# Substitutions in a nanobody against a Lactobacillus M48 family metalloprotease

The target is an M48 family metalloprotease from Lactobacillus, possibly a single domain of it: MRNLGKEELIEYLLNYAFKQSLSYILVKGETYDPALSFKNAHKMVINTNWHTSNELPFIIGHEIGHLMLGDSGIAY

The starting nanobody, numbered sequentially along the chain like the target: DVQLVESGGGSVQAGGSLRLSCAASGRTSSIEVMAWFRQAPGKEREFVVAILLDTGYPSYADSVKGRFTISVDNAKDTVYLQMNSLKPEDTAVYYCAAILYDRESNEYLRYWGLGTQVTVSS

Predicted complex (target, then binder):
């Protein structure tokens, strides 16, 4: 069982987003620029220059959650 | 190679309204997202709202949802922020931002305007 590094986990999450028909923009922003979610467009914007790069996998997962669970978070 | 110029800032009493504009020039056809951020004295810059230029779909910060409305003109080079029911907490410098794809670097880049002051007094 291999360990996922930061880059591998990011790649896994972006591939998962693609499989869920979510699109994304990876932008080199300022160090504190937040990620964004656009629910109706199924799109997220991720700041690749985020001040704590180890947080990026969690930020991506959080935005995927917004896109998948926001308007449809009550689908049982 | 995109320039952003904000306008429409000013002073208003609580409960009032202001409308901000952000005019983009340069490679405006490459812009995919336009946004407003704000920075109050002594605080970090915070997100207010963004809009996807191709669909018109917006994303609002919770603190402004229902009070602020973003829109874009037909040419998609100017965005507006209608700010209603203004509170003293909305006092800040408001910055326009744009995200575009830069073919030279093969990256998405974010550009900033110089900001416009909004002051809301009690």
């Amino acid at each position: 069982m291999r360990n996922l590094g930061k880059e591998e986990l990011i790649e896994y999450l972006l591939n998962y987003a693609f499989k869920q028909s979510l699109s994304y923009i990876l932008v080199k922003g300022e160090t504190y620029d937040p990620a964004l979610s656009f629910k109706n467009a199924h799109k997220m914007v991720i700041n690749t220059n985020w001040h704590t790069s180890n947080e990026l996998p969690f930020i991506i997962g959080h935005e995927i959650g917004h896109l998948m669970l926001g308007d449809s978070g009550i689908a049982y | 190679d995109v320039q952003l110029v904000e306008s429409g800032g000013g002073s208003v009493q609580a409960g009032g309204s202001l409308r901000l504009s952000c005019a983009a020039s340069g490679r405006t056809s490459s812009i995919e997202v336009m946004a407003w951020f704000r920075q109050a004295p002594g605080k970090e810059r915070e997100f207010v709202v963004a809009i996807l230029l191709d669909t018109g779909y917006p994303s609002y910060a919770d603190s402004v949802k229902g009070r602020f409305t973003i829109s874009v003109d037909n040419a998609k080079d100017t965005v507006y922020l209608q700010m209603n029911s203004l509170k003293p907490e909305d006092t800040a410098v408001y910055y326009c931002a744009a995200i575009l794809y830069d073919r030279e670097s093969n990256e998405y880049l974010r550009y900033w305007g110089l900001g416009t002051q909004v002051t809301v007094s009690s």

All structures and effects on binding described here are computed, so they are plausible estimates rather than measurements.

## Ile99Val/Tyr108Leu

The first candidate combines Ile99Val/Tyr108Leu in CDR3, and computed binding goes down. In the starting nanobody, both side chains rest against the target's Val27, while Tyr108 also contacts target Ile25 and forms a backbone hydrogen bond with target Lys28. Shrinking both may leave this hydrophobic patch poorly covered, but the candidate has no reliable modelled pose, and neither substitution can be blamed individually. The starting design remains the running best.

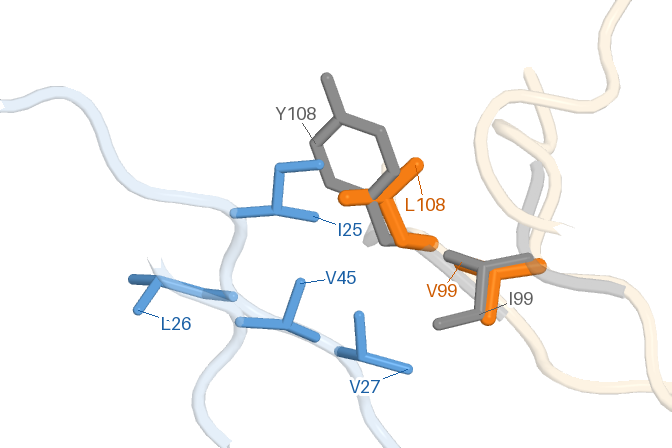
Ile99Val/Tyr108Leu near target Ile25, Leu26, Val27 and Val45, with old side chains in gray, new ones in orange and target residues in blue. Only one of the repeated predictions is pictured each time, with dashes for its possible hydrogen bonds; only those that persist from model to model count as bonds in the text.

## Ser59Asp/Tyr108Asn

With Ser59Asp/Tyr108Asn, predicted affinity is essentially unchanged. In CDR2, Ser59 hydrogen-bonds to the backbone of target Ser37 and lies against target Phe38; aspartate keeps only the Phe38 contact. Asn108 preserves the tyrosine's contacts and adds a hydrogen bond to the backbone of target Leu26. The loss and the gain may cancel, or both may be minor. Neither substitution is kept.

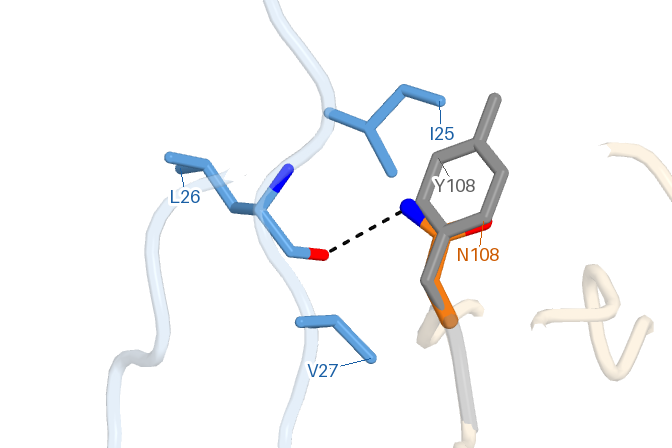
Tyr108Asn beside target Ile25, Leu26 and Val27.

## Tyr57Ser

Tyr57Ser, in CDR2, leaves computed binding about where it was. The tyrosine lies against Asn40 and Ala41 in a target helix, whereas the small serine contacts target Phe38. Elsewhere, the nanobody's framework residue Phe47 gains a contact with target Ile74. The ring at position 57 seems dispensable, but the running best stays the same.

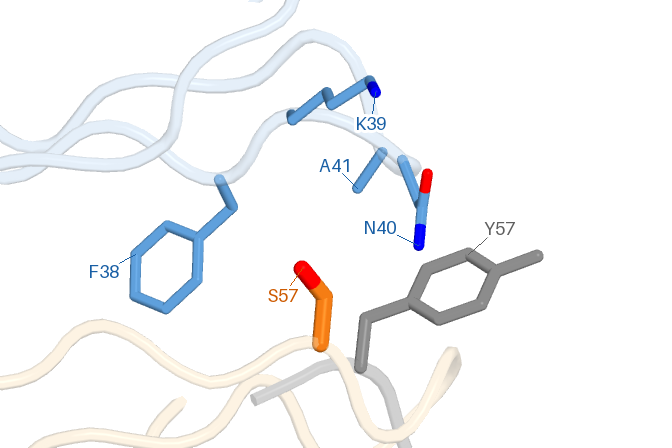
Tyr57Ser with target Phe38, Lys39, Asn40 and Ala41.

## Tyr108Phe

Removing a hydroxyl group through Tyr108Phe makes no appreciable difference to predicted affinity. Phenylalanine still covers target Ile25 and Val27, keeps the backbone hydrogen bond with Lys28, and also touches Leu26. This suggests that the hydroxyl contributes little on this largely nonpolar strand. The running best retains Tyr108.

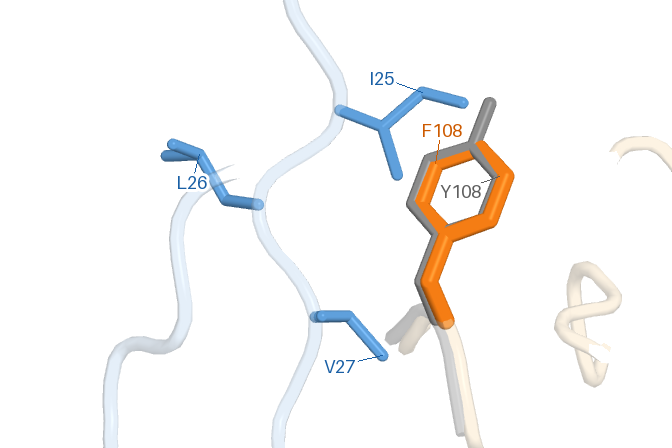
Tyr108Phe next to target Ile25, Leu26 and Val27.

## Tyr57Phe/Ile99Lys

The pair Tyr57Phe/Ile99Lys is predicted to diminish binding. The original residues contact the target's Asn40 and Ala41, and its Val27, respectively; the new contacts are unknown because the complex cannot be modelled with confidence. Lysine is the likelier culprit, since it puts a charge against a hydrophobic side chain and position 57 tolerates even serine, but this candidate does not separate the two. Both are discarded.

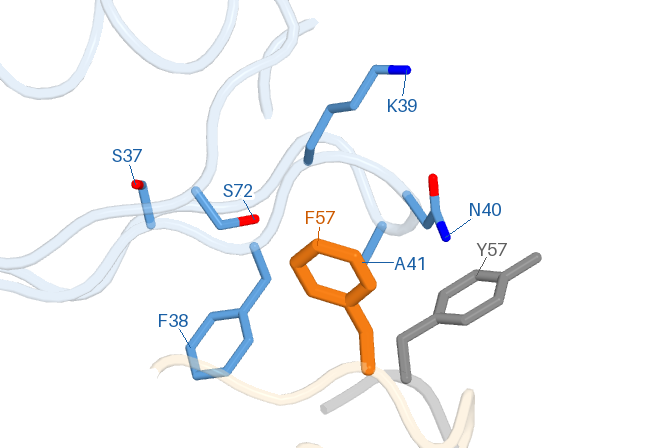
Tyr57Phe and the target's Ser37 through Ala41, along with Ser72.

## Arg103Ser

Computed binding holds steady with Arg103Ser. Although this position belongs to CDR3, neither arginine nor serine makes a lasting contact with the target. A residue in a binding loop need not be part of the interface. The starting design is still the running best.

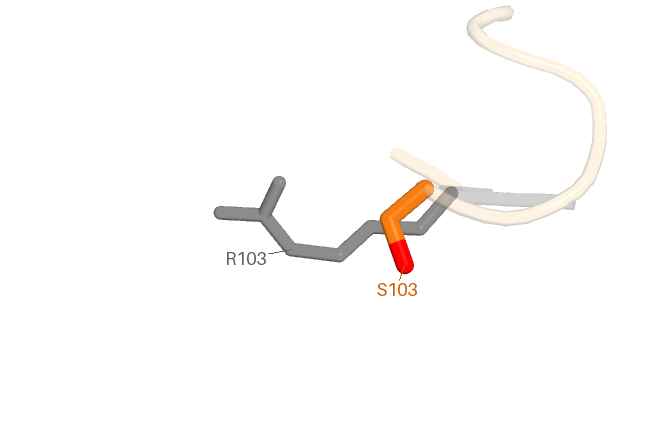
Arg103Ser, with no target residue close enough to be drawn.

## Arg110Ser

Arg110Ser, also in CDR3, is predicted to boost binding. Arginine lies against target Asp33 and forms a salt bridge with it, while serine only grazes Asp33 and the target's stretch from Val27 to Glu30. The contacts do not explain the gain. One possibility is that fitting the bulky arginine here costs more than its salt bridge returns. This candidate becomes the running best.

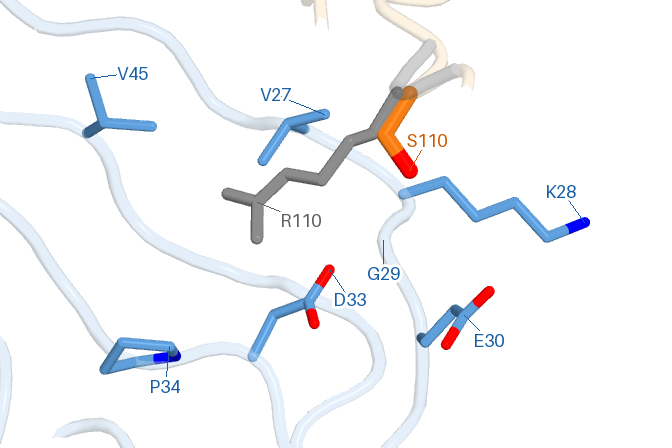
Arg110Ser among target Val27, Lys28, Gly29, Glu30, Asp33 and Pro34.

## Pro58Glu

Predicted affinity is lower with Pro58Glu in CDR2. Both residues merely brush target Phe38, so the contacts offer no explanation. Proline restricts the backbone and may help position its neighbours, including Ser59, in a way that glutamate cannot. Pro58 stays.

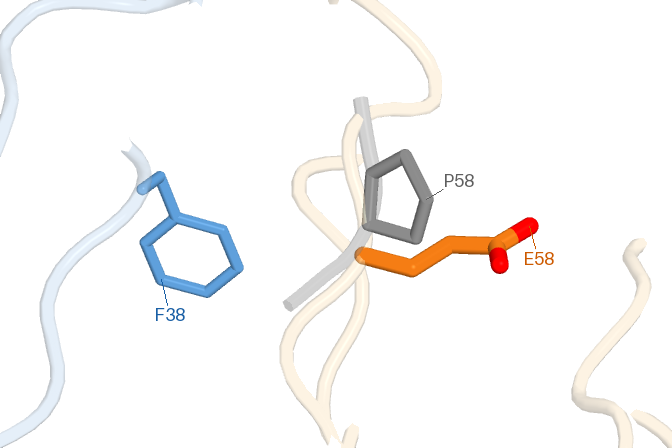
Pro58Glu near target Phe38.

## Leu52Tyr

With Leu52Tyr, computed binding goes down sharply. In the running best, this CDR2 leucine nestles against target Phe38 and Lys43, whose long side chain offers a nonpolar surface below its charged tip. The tyrosine candidate yields no trustworthy pose. A large, rigid ring may not fit the space that leucine fills, and the substitution is dropped.

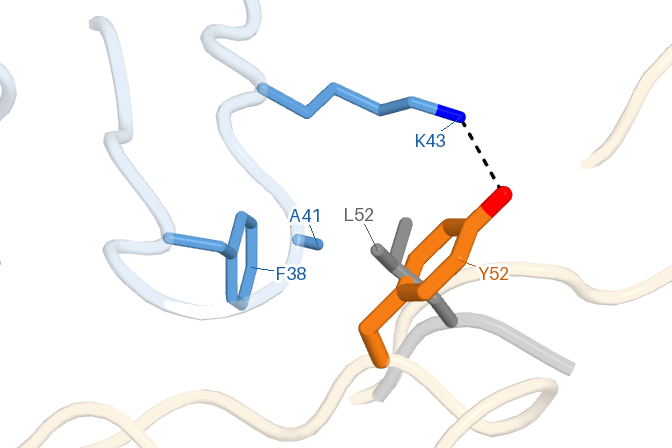
Leu52Tyr with target Phe38, Ala41 and Lys43.

## Tyr108Met

Tyr108Met lowers predicted affinity. Methionine keeps the contacts with target Ile25 and Val27 and the backbone hydrogen bond with Lys28, so no lost contact accounts for the result. The flat groups of tyrosine, phenylalanine and asparagine may sit better on this strand than a flexible aliphatic chain, although asparagine is seen only alongside another substitution. The running best is unchanged.

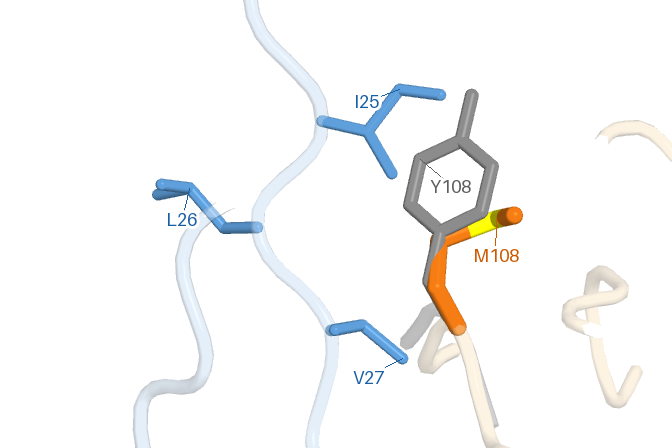
Tyr108Met against target Ile25, Leu26 and Val27.

## Val33Ile/Pro58Gly

Computed binding goes down for Val33Ile/Pro58Gly. In CDR1, Val33 only skims target Ile25 and Phe38, and the longer isoleucine makes firmer contact with Phe38. Gly58, like the proline, hardly reaches that ring. Added backbone flexibility could outweigh the closer packing, which would agree with Pro58Glu, but the effect of Val33Ile alone is unknown. Neither is carried forward.

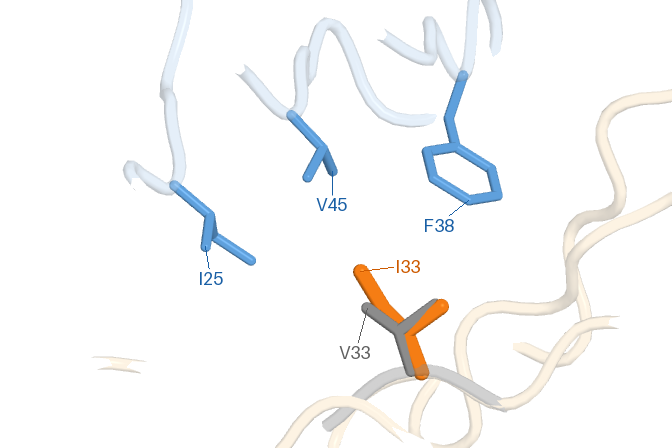
Val33Ile near target Ile25, Phe38 and Val45.

## Ser59Tyr

Ser59Tyr is predicted to diminish binding. The tyrosine keeps the contact with target Phe38 and extends to Ser72, Gly73 and Ile74, while the nanobody's Leu109 gains a contact with target Lys28. However, the hydrogen bond to the backbone of target Ser37 disappears. Broader packing apparently fails to make up for a bulky ring beside a backbone group that has lost its partner. The running best keeps Ser59.

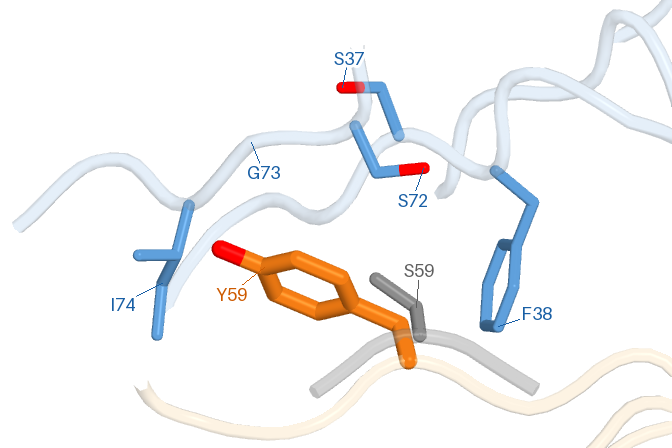
Ser59Tyr alongside target Ser37, Phe38, Ser72, Gly73 and Ile74.

## Leu52Phe

Predicted affinity is far lower with Leu52Phe. Leucine's fit against target Phe38 and Lys43 again gives way to a complex with no dependable pose. Because phenylalanine lacks tyrosine's hydroxyl and fares similarly, the size or shape of the ring is the likely problem. Leu52 is retained.

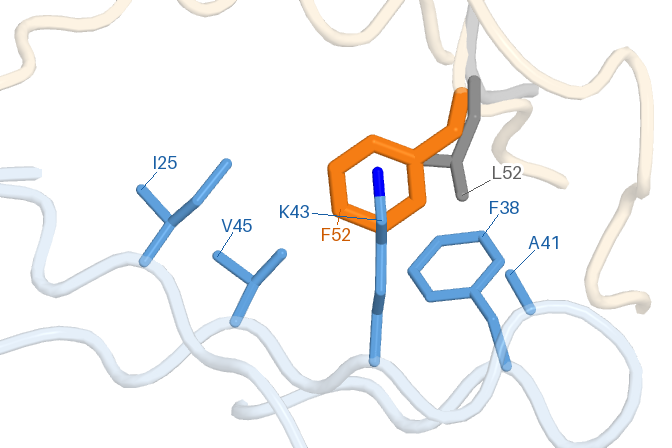
Leu52Phe surrounded by target Ile25, Phe38, Ala41, Lys43 and Val45.

## Ser59Asn

With Ser59Asn, computed binding goes up. Asparagine preserves serine's contact with target Phe38 and its hydrogen bond to the Ser37 backbone, and adds a hydrogen bond to the backbone of target Gly73. Its amide can both donate and accept, which plausibly lets it bridge these segments as aspartate and tyrosine do not. Elsewhere, nanobody Phe47 gains a contact with target Pro34, and nanobody Glu107 and Leu109 with target Lys28. The running best now carries Ser59Asn/Arg110Ser.

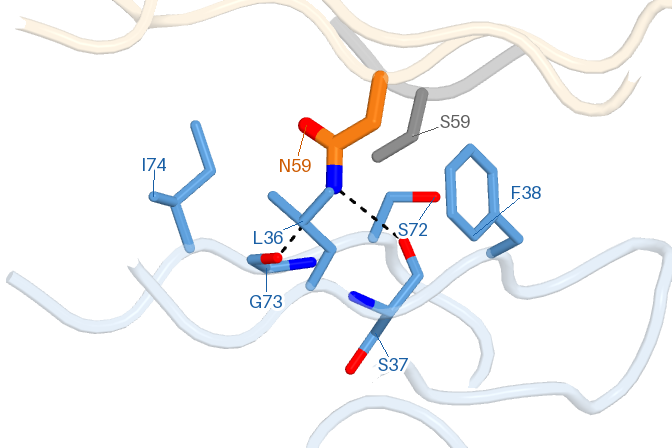
Ser59Asn with target Leu36, Ser37, Phe38, Ser72, Gly73 and Ile74.

## Tyr57Ser alongside Asn59 and Ser110

Applied to the current running best, Tyr57Ser gives higher predicted affinity. The tyrosine's packing against target Asn40 and Ala41 is replaced by glancing contacts from Phe38 through Ala41, which do not explain the improvement. A smaller residue may let CDR2 settle around the nearby Asn59. The same substitution is neutral in the starting design, so its effect appears to depend on the rest of the sequence. It joins the running best.

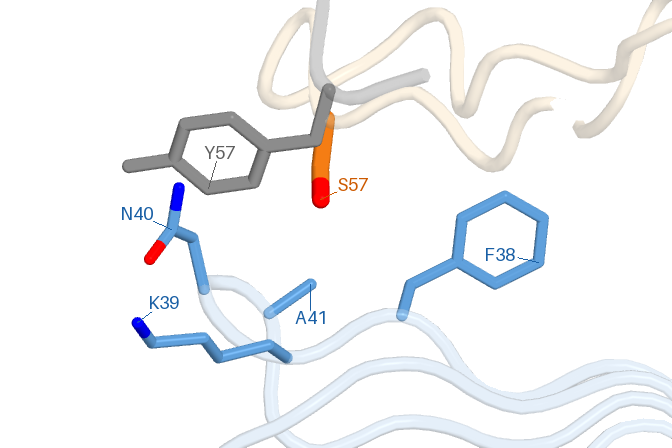
Tyr57Ser beside the target segment from Phe38 to Ala41.

## Ile99Val/Ser110Lys

Together, Ile99Val/Ser110Lys are predicted to boost binding. Valine maintains isoleucine's contact with target Val27. Where serine barely reaches the target, lysine lies against Asp33 and restores the salt bridge. Its slimmer tip may be easier to accommodate than arginine's, though the rest of the nanobody has also changed and the gain cannot be assigned to either substitution alone. Both enter the running best.

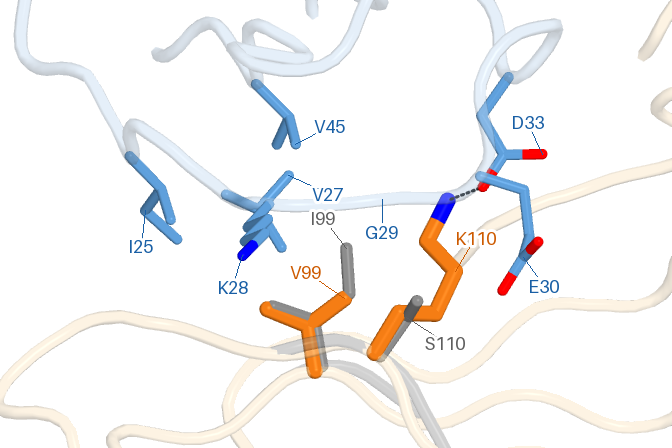
Ile99Val/Ser110Lys near target Ile25, Val27, Lys28, Glu30 and Asp33.

## Lys110Met

Computed binding goes down steeply with Lys110Met. Methionine is similar in length to lysine but uncharged, so it loses the salt bridge and makes only faint contact with target Val27, Lys28, Gly29 and Asp33. The salt bridge between nanobody Asp54 and target Lys43 is lost too. Since serine is tolerated earlier, missing charge may not be the whole story: a long nonpolar chain probably suits this acidic surface poorly. Lys110 stays.

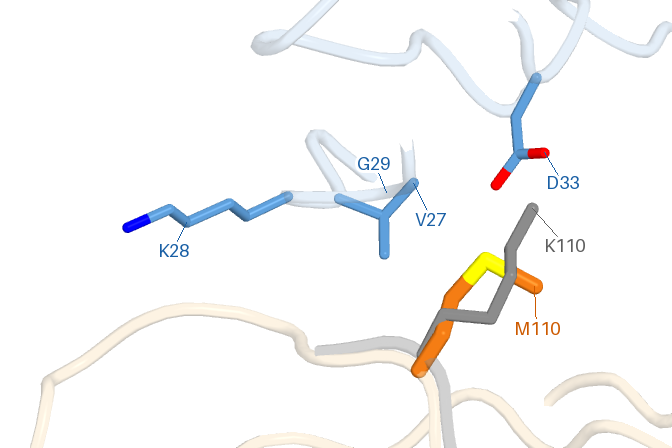
Lys110Met with target Val27, Lys28, Gly29 and Asp33.

## The resulting nanobody

The best design overall carries Tyr57Ser/Ser59Asn/Ile99Val/Arg110Lys. Its predicted affinity is much higher than that of the starting nanobody, and its interface is modelled with confidence.

Its sequence: DVQLVESGGGSVQAGGSLRLSCAASGRTSSIEVMAWFRQAPGKEREFVVAILLDTGSPNYADSVKGRFTISVDNAKDTVYLQMNSLKPEDTAVYYCAAVLYDRESNEYLKYWGLGTQVTVSS

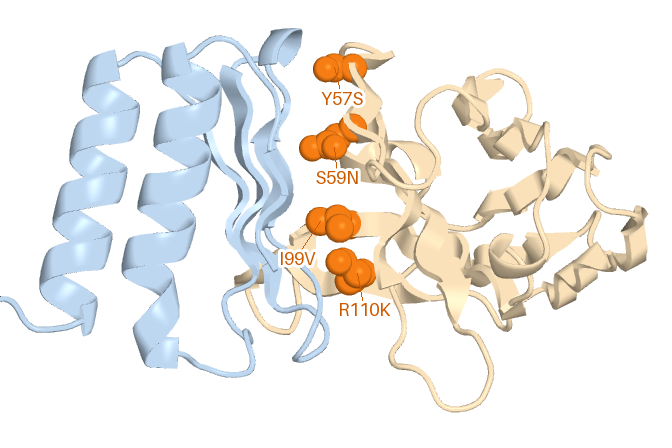
The whole final complex, with the target in pale blue, the nanobody in pale orange and side chains that differ from the start as orange spheres.

## What the predictions favor for this target

Around target Phe38, the predictions favor compact CDR2 side chains. Ala50, Leu52, Ser57 and Asn59 all contact this ring. Position 52 does best with leucine, and position 59 with an amide that reaches the backbones of target Ser37 and Gly73. Serine at 57 helps once Asn59 and Ser110 are present. Nearby, nanobody Asp54 pairs with target Lys43.

Along the target strand from Ile25 to Lys28, they favor a small branched hydrophobic residue at nanobody position 99 and an aromatic ring at 108, whose backbone bonds to the strand; asparagine there may also be tolerated. At 110, the favored residue is lysine facing target Asp33, in combination with Val99. Framework residues Phe37, Phe47 and Trp112, which no candidate alters, add aromatic contacts with the target's Pro34, Leu36, Ile74 and Glu30.

Above all, the predictions argue against aromatic rings at 52 and methionine at 110. They also disfavor tyrosine at 59, methionine at 108, replacing Pro58 and, less certainly, lysine at 99 or leucine at 108. Fit appears to matter more than the extent of contact, since some candidates touch more of the target yet have lower predicted affinity.